Substitutions in an antibody Fv against a carrier domain

The starting design is an antibody Fv modelled against a mostly helical patch of a carrier domain-containing protein from Candidatus Chisholmbacteria.

Target sequence: MNPADNQGNQLNQELKIKSILSDHLGIAVQDLTPNADLREDLNAEELEIADLLMKLEKELAIRISREDAKRIKTVGDILEYFQD

Starting design: VH: DVQLQESGPSLVKPSQTLSLTCSVTGDSDSGYGWSWIRKFPGNRLEYMGYVIYSGITIYNPSLKSRISITRDTSKNQYYLDLNSVTTEDTATYYCANYYLDYWGQGTLVTVSA VL: DIVLTQSPATLSVTPGNSVSLSCRASQSIKDNLHWYQQKSHESPRLLIKYADEQESGIPSRFRGRGRGTRFRLSINSVETEDFGMYFCQQEKVIQMTFGGGTKLEIK

The two are predicted to dock like this:
Amino acid sequence: MNPADNQGNQLNQELKIKSILSDHLGIAVQDLTPNADLREDLNAEELEIADLLMKLEKELAIRISREDAKRIKTVGDILEYFQD
Amino acid sequence: DVQLQESGPSLVKPSQTLSLTCSVTGDSDSGYGWSWIRKFPGNRLEYMGYVIYSGITIYNPSLKSRISITRDTSKNQYYLDLNSVTTEDTATYYCANYYLDYWGQGTLVTVSA
Amino acid sequence: DIVLTQSPATLSVTPGNSVSLSCRASQSIKDNLHWYQQKSHESPRLLIKYADEQESGIPSRFRGRGRGTRFRLSINSVETEDFGMYFCQQEKVIQMTFGGGTKLEIK
């Protein structure tokens, strides 16, 4: 795996994730900072977060495990989960 | 705890639509959604797909043109429709929760002329 | 598709002896592998989640291990209630798949 391709893929993945978040939550991309808390900063409800995670699973074809779903609190948590 | 029960016909003719209902009762913290799985003769298991409370679905690509999973929120029921069945669709059909740790008892559906 | 290959297909054992069942994934799934038991006329029952985490209420004689592409389910001192089918299942990707199963039967 080429390191430069890896960094480009991670950036493209990050932009895709942020686009999904922006469309789903109605939040501008610039406000989707790594430390932004989905509930407290972005005012997302539990069902809205569940739908968001399911949309991410569908778009990225990766399951979000039960334990990881519990640990996802911020935009940064989402971005880190799909890195690799 | 949650309880799941499959219901529907046990015999379906080829080319018809197989339609099953999953009735869900009990408290469910795993209320993200509900899955359908089938077990063929010979003990092969196949994950078919999933629907969440809001109606978002994920389907096994091998079934995507034939499968529909829907819900009725007022009845807490989840439905499987499989179109254009053949004898190769003969299986025991299970509903289960999203994480597959709660399963219904299963219902055998035979596709035969 | 991530293919899970289980071996052996059938395992005959005398109660009281110990056995080990294998599951191999066609690509790395990290620890995203679960084990199920299915006895005759019953639904699948989750035994082990995430390769080595025993599900609540499962006897301690069931132990899982593995990571990446190679996984095992061990049953120490098999009891008569343990006979049946055992399946592995991966949850790495949304196209979830099951292994072909291992039948555990009385010798």

Binder residues are marked HC (heavy chain) or LC (light chain) and numbered sequentially along each chain, not by an antibody scheme. Unmarked residues are the target's.

HC CDR-H2 lies along a target helix, meeting Asp51, Met54 and Lys58. CDR-H3 reaches Met54, Glu57, Arg63 and Arg66, while LC CDR-L3 follows the loop from Ala61 to Arg63. All structures and outcomes here are computed, not measured in an experiment.

1. How does the mutant with HC Y98Q and HC Y99V stack up against the starting design? Its predicted binding falls behind. HC Tyr98 originally rests against Met54 and hydrogen-bonds to Glu57 and Arg63, while HC Tyr99 lies against Arg66. The mutant cannot be placed reliably, so the loss of these ring contacts is only a plausible cause.

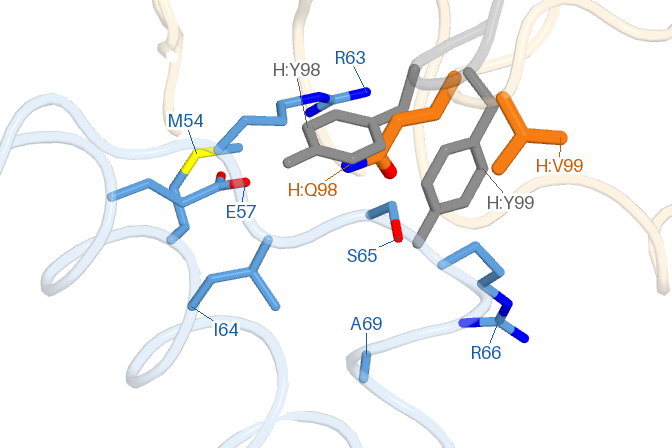
HC Y98Q and HC Y99V near Met54, Glu57, Arg63 and Arg66, with old side chains gray, new ones orange and target residues blue. Only one of the repeated predictions is pictured each time, with dashes for its possible hydrogen bonds; only those that persist from model to model count as bonds in the text.

2. Does binding survive HC I58D and LC I94T intact? Yes, and it is predicted to improve greatly. HC Asp58 still lies against Lys58, and LC Thr94 keeps the contacts with Glu57, Ala61 and Arg63, although HC Tyr98 loses a hydrogen bond to Arg63. The contacts alone do not explain the gain. Polar groups may suit this charged surface better than isoleucine, particularly an acid near lysine. This mutant becomes the current lead.

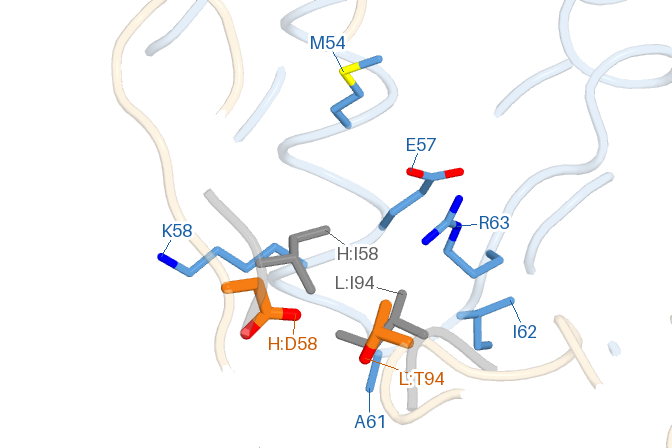
LC I94T and HC I58D with target Glu57, Lys58, Ala61 and Arg63.

3. Are HC S54G and HC Y98D likely to make the binder stickier? No, it is predicted to be less sticky. Glycine removes the hydroxyl that bonds to Asp51. HC Asp98 keeps contact with Met54 and a backbone hydrogen bond with Arg63, but loses Glu57, which may repel it. HC Tyr50 bonds to Glu57 instead, apparently without making up the loss.

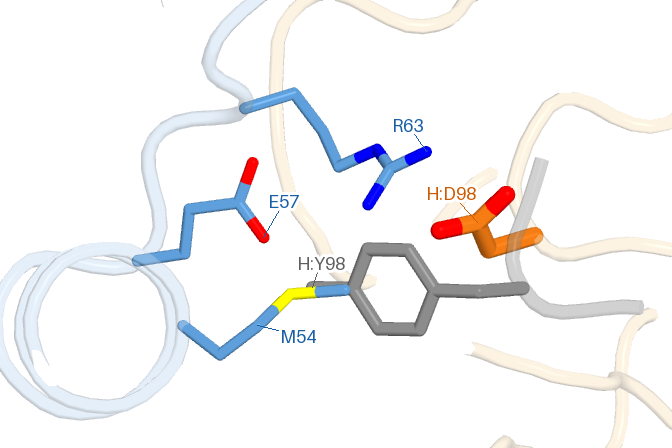
HC Y98D with target Met54, Glu57 and Arg63.

4. What is the binding outcome of HC I52H, HC Y99Q and LC E91W? A large predicted reduction. The replaced side chains touch Met54, touch Arg66 and form a salt bridge with Arg63, respectively. Trading that acid for a bulky neutral ring could be costly, but no dependable pose emerges to show what fails.

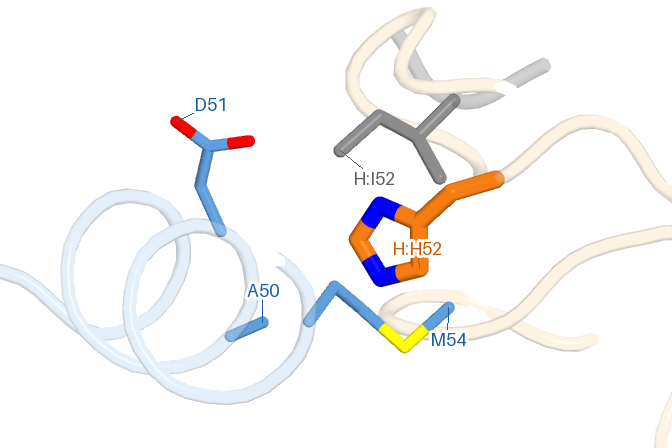
HC I52H with target Ala50, Asp51 and Met54.

5. Do HC I56V, LC Y50H and LC K92G improve or worsen binding? Neither; the prediction looks neutral. HC Val56 still meets Lys55 and LC His50 still meets Ser65. LC hydrogen bonds to the backbone of Ala61, Arg63 and Arg66 disappear, perhaps offset by new HC backbone bonds with Asp51 and a salt bridge from LC Lys49 to Glu67. The current lead stays.

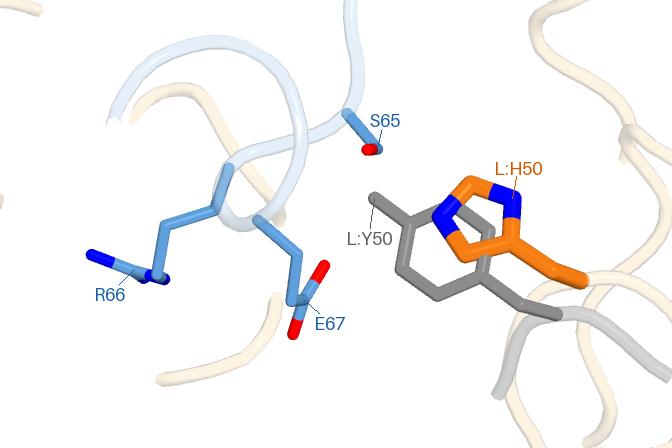
LC Y50H with target Ser65, Arg66 and Glu67.

6. If HC Y98R, LC E53H and LC M96E were the only differences from the current lead, would binding remain the same? No, it is expected to decrease. HC Arg98 pairs with Glu57 but gives up Met54 and brings positive charge close to Arg63. These costs may outweigh the new salt bridge from LC Glu96 to Arg63. LC position 53 makes no lasting contact in either form.

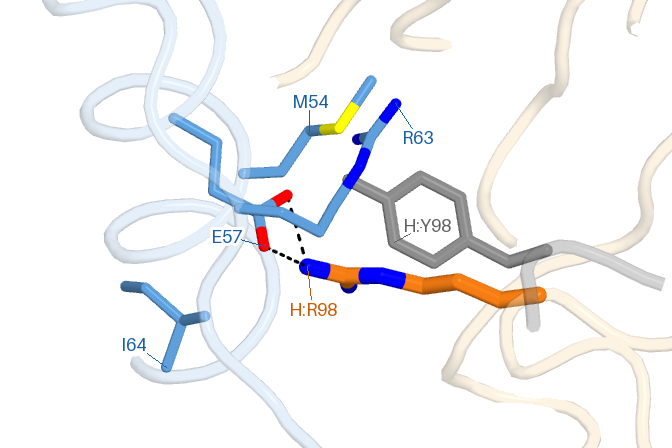
HC Y98R with target Met54, Glu57 and Arg63.

7. How does the mutant with HC D101E and LC V93M compare with the current lead? It trails in predicted binding. HC Glu101 preserves the salt bridge to Arg66, and LC Met93 settles against Ala61 and Ile62, which valine only grazes. LC Tyr50, however, loses its hydrogen bond to the Arg66 backbone. The contacts leave the cause uncertain.

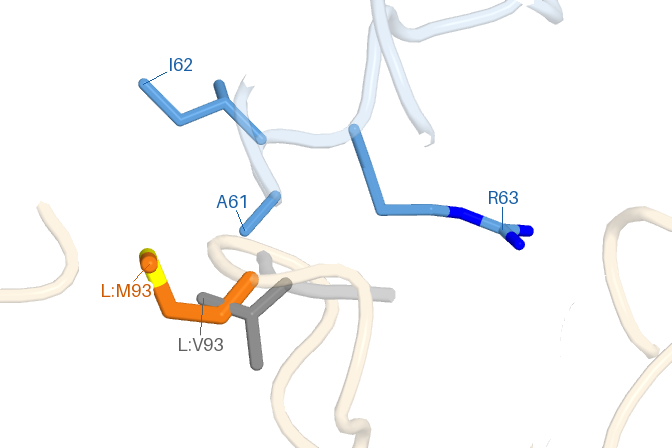
LC V93M with target Ala61, Ile62 and Arg63.

8. Does binding survive HC Y98I and LC M96Y intact? No, it is predicted to weaken sharply. Isoleucine cannot supply tyrosine's hydrogen bond to Glu57, and a rigid ring replacing flexible LC Met96 might crowd Arg63. Both explanations are tentative because the mutant's placement is unresolved.

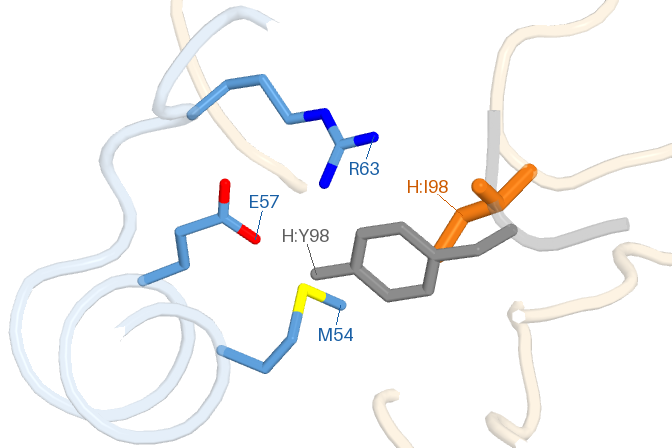
HC Y98I with target Met54, Glu57 and Arg63.

9. Are HC I52Y and LC E91W likely to make the binder stickier? No, modelled binding is far weaker. HC Tyr52 extends beyond Met54 to Ala50 and Asp51. LC Trp91 touches Arg63 but cannot form the salt bridge, while HC Tyr98 loses hold of Arg63 and HC Asp58 leaves Lys58. The added bulk seems to unsettle neighbouring contacts.

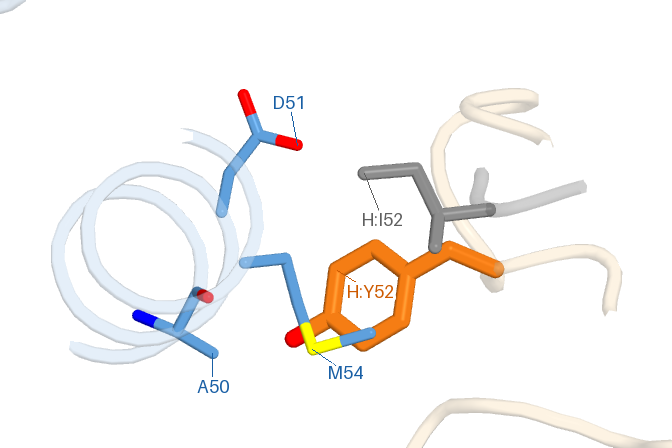
HC I52Y with target Ala50, Asp51 and Met54.

10. What do HC I56R, HC D58Y and HC Y98D do to binding? They bring a large computed reduction. HC Arg56 trades contact with Lys55 for Met54 and a salt bridge to Asp51. HC Tyr58 only brushes Lys58, and HC Asp98 retains just a backbone hydrogen bond with Arg63. The new charge pair apparently cannot cover these losses.

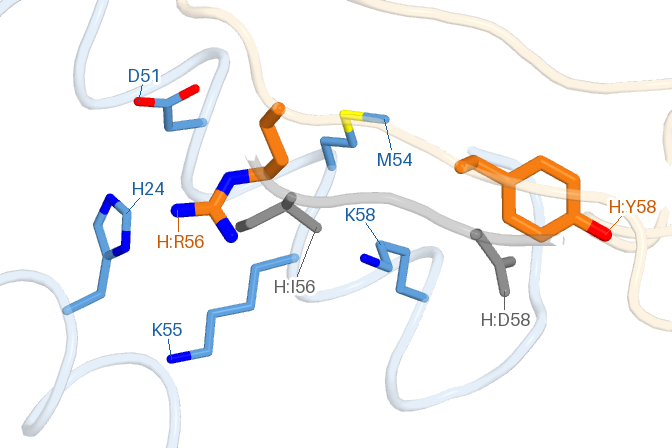
HC I56R and HC D58Y with target Asp51, Met54, Lys55 and Lys58.

11. Do HC I52S, HC I56L and LC K92Y improve or worsen binding? They are predicted to improve it. HC Ser52 still touches Met54, and HC Leu56 now reaches Met54 as well as Lys55. LC Tyr92 keeps the backbone-to-backbone hydrogen bond with Arg63 while removing a positive charge near that arginine. Better nonpolar packing or less repulsion could contribute, but no substitution is tested alone. All three carry forward into the current lead.

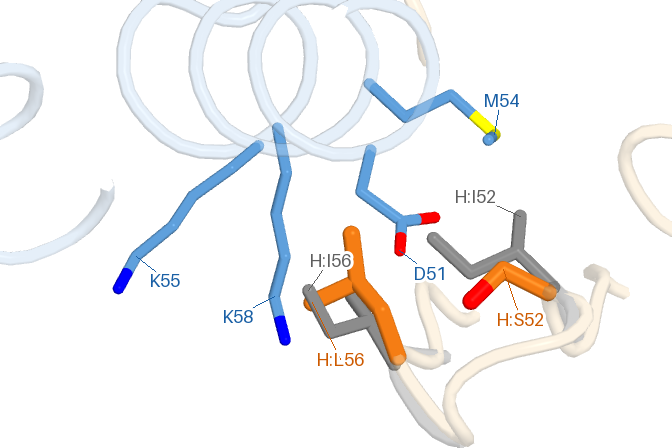
HC I56L and HC I52S with target Asp51, Met54, Lys55 and Lys58.

12. If HC D101E, LC V93L and LC M96V were the only differences from the current lead, would binding remain the same? No, a decrease is predicted. The salt bridge to Arg66 persists, and LC position 93 remains marginal. LC Val96 scarcely reaches Arg63, where methionine fits closely, and HC Tyr32 and HC Ser52 lose Met54. Looser packing may explain the drop.

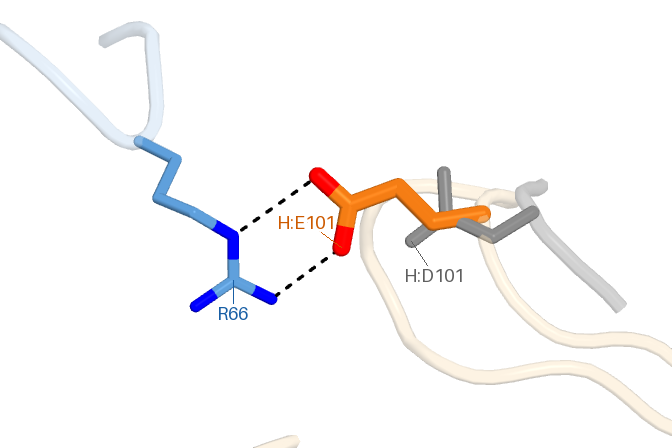
HC D101E with target Arg66.

13. How does the mutant with HC S30P, HC D101E and LC M96V stack up against the current lead? It is behind on predicted binding. HC Pro30 adds a faint touch on Leu47, and HC Glu101 still pairs with Arg66. LC Val96 again falls short of Arg63, LC Thr94 loses that residue too, and LC Tyr50 loses its bond to Arg66. Shortening LC Met96 is a recurring suspect.

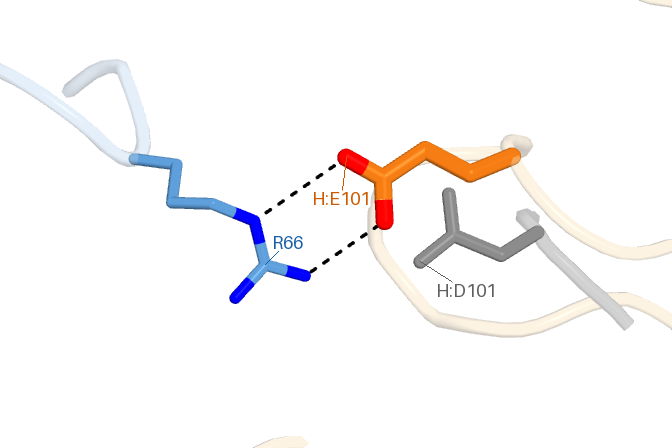
HC D101E beside target Arg66.

14. Does binding survive HC Y53F and HC D101E intact? Yes, it is predicted to stay about level. HC Phe53 gains contact with Leu47, and HC Glu101 keeps the salt bridge to Arg66. The longer acid therefore looks tolerable, which points to its companions in earlier losses, unless HC Phe53 hides a cost here. The current lead is unchanged.

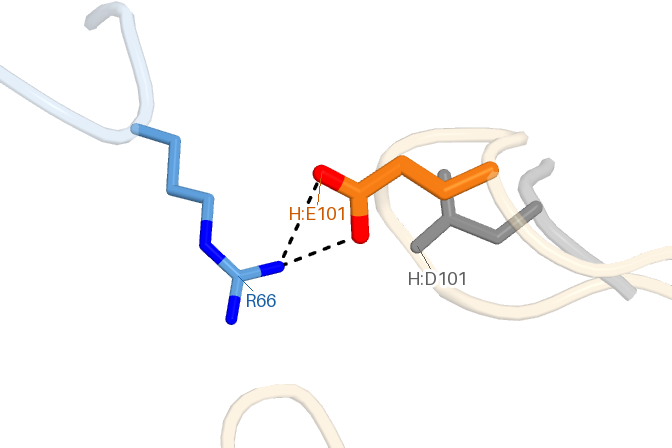
HC D101E and target Arg66.

15. Are HC G33S and LC E91S likely to make the binder stickier? No, it is expected to be less sticky. HC Ser33 gains contact with Met54, but neighbouring HC Tyr32 loses Ala50 and Met54. Short, neutral LC Ser91 hardly reaches Arg63 and loses the salt bridge. With both small and large replacements appearing in poorer mutants, the charge of LC Glu91 probably matters.

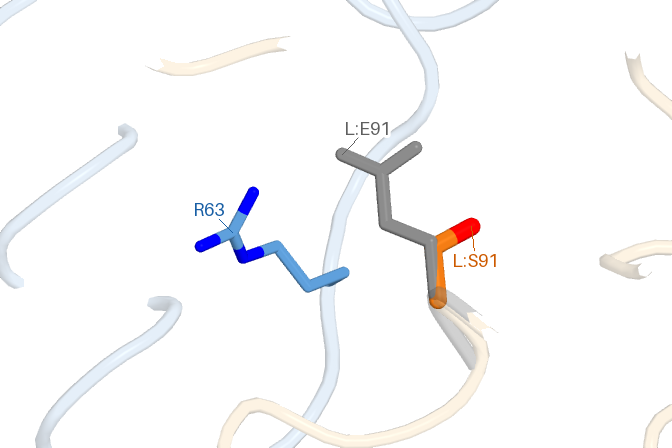
LC E91S with target Arg63.

16. What is the binding outcome of LC Y50Q, LC E91W and LC T94F? A predicted reduction. LC Gln50 loses the hydrogen bond to the Arg66 backbone, LC Trp91 meets Ser65 instead of pairing with Arg63, and LC Phe94 loses the backbone bond to Ala61. Together they appear to loosen the hold on the target loop.

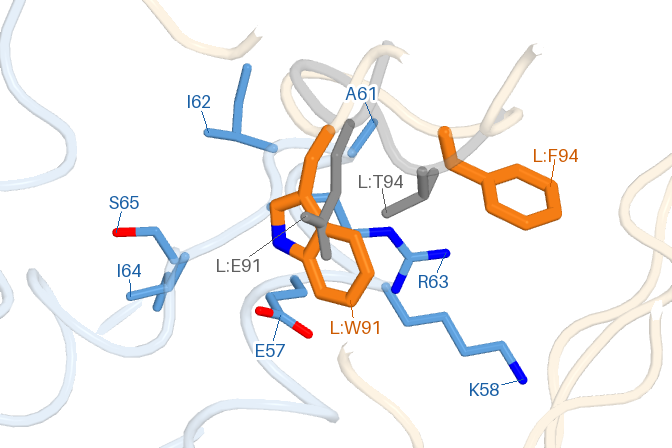
LC T94F and LC E91W with target Glu57, Ala61, Arg63 and Ser65.

The best design overall is mutant 11, carrying HC I52S, HC I56L, HC I58D, LC K92Y and LC I94T. Its predicted binding is far better than the starting design's, with moderate confidence in the modelled interface.

Final design: VH: DVQLQESGPSLVKPSQTLSLTCSVTGDSDSGYGWSWIRKFPGNRLEYMGYVSYSGLTDYNPSLKSRISITRDTSKNQYYLDLNSVTTEDTATYYCANYYLDYWGQGTLVTVSA VL: DIVLTQSPATLSVTPGNSVSLSCRASQSIKDNLHWYQQKSHESPRLLIKYADEQESGIPSRFRGRGRGTRFRLSINSVETEDFGMYFCQQEYVTQMTFGGGTKLEIK

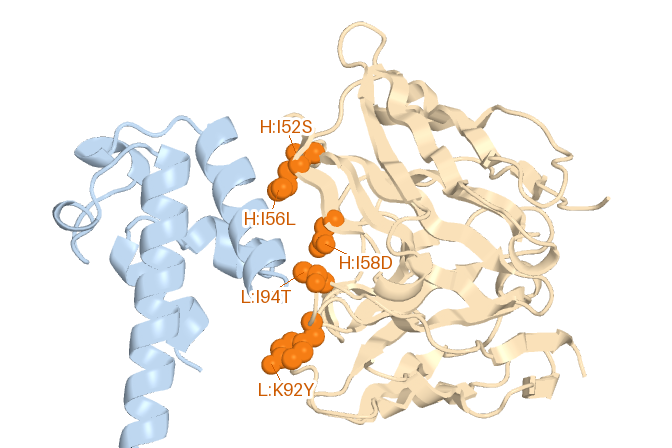
The final complex, with the target pale blue, the binder pale orange and side chains that differ from the start as orange spheres.

The predictions favor a binder that surrounds target Arg63 with an acid at LC 91, a long, flexible methionine at LC 96 and a tyrosine at HC 98, which also covers Met54 and bonds to Glu57. LC Tyr92 and LC Thr94 hold the target loop through backbone hydrogen bonds. At Arg66, the favored arrangement is HC Tyr99 alongside an acid at HC 101, either aspartate or probably glutamate.

Along the helix, the predictions favor a small serine at HC 52, leucine at HC 56 against Met54 and Lys55, and aspartate at HC 58 beside Lys58. Because the substitutions come in groups, each preference is an inference. The changes to avoid appear to be replacing HC Tyr98, removing the charge of LC Glu91, shortening LC Met96, and placing rings at HC 52, HC 58, LC 94 or LC 96.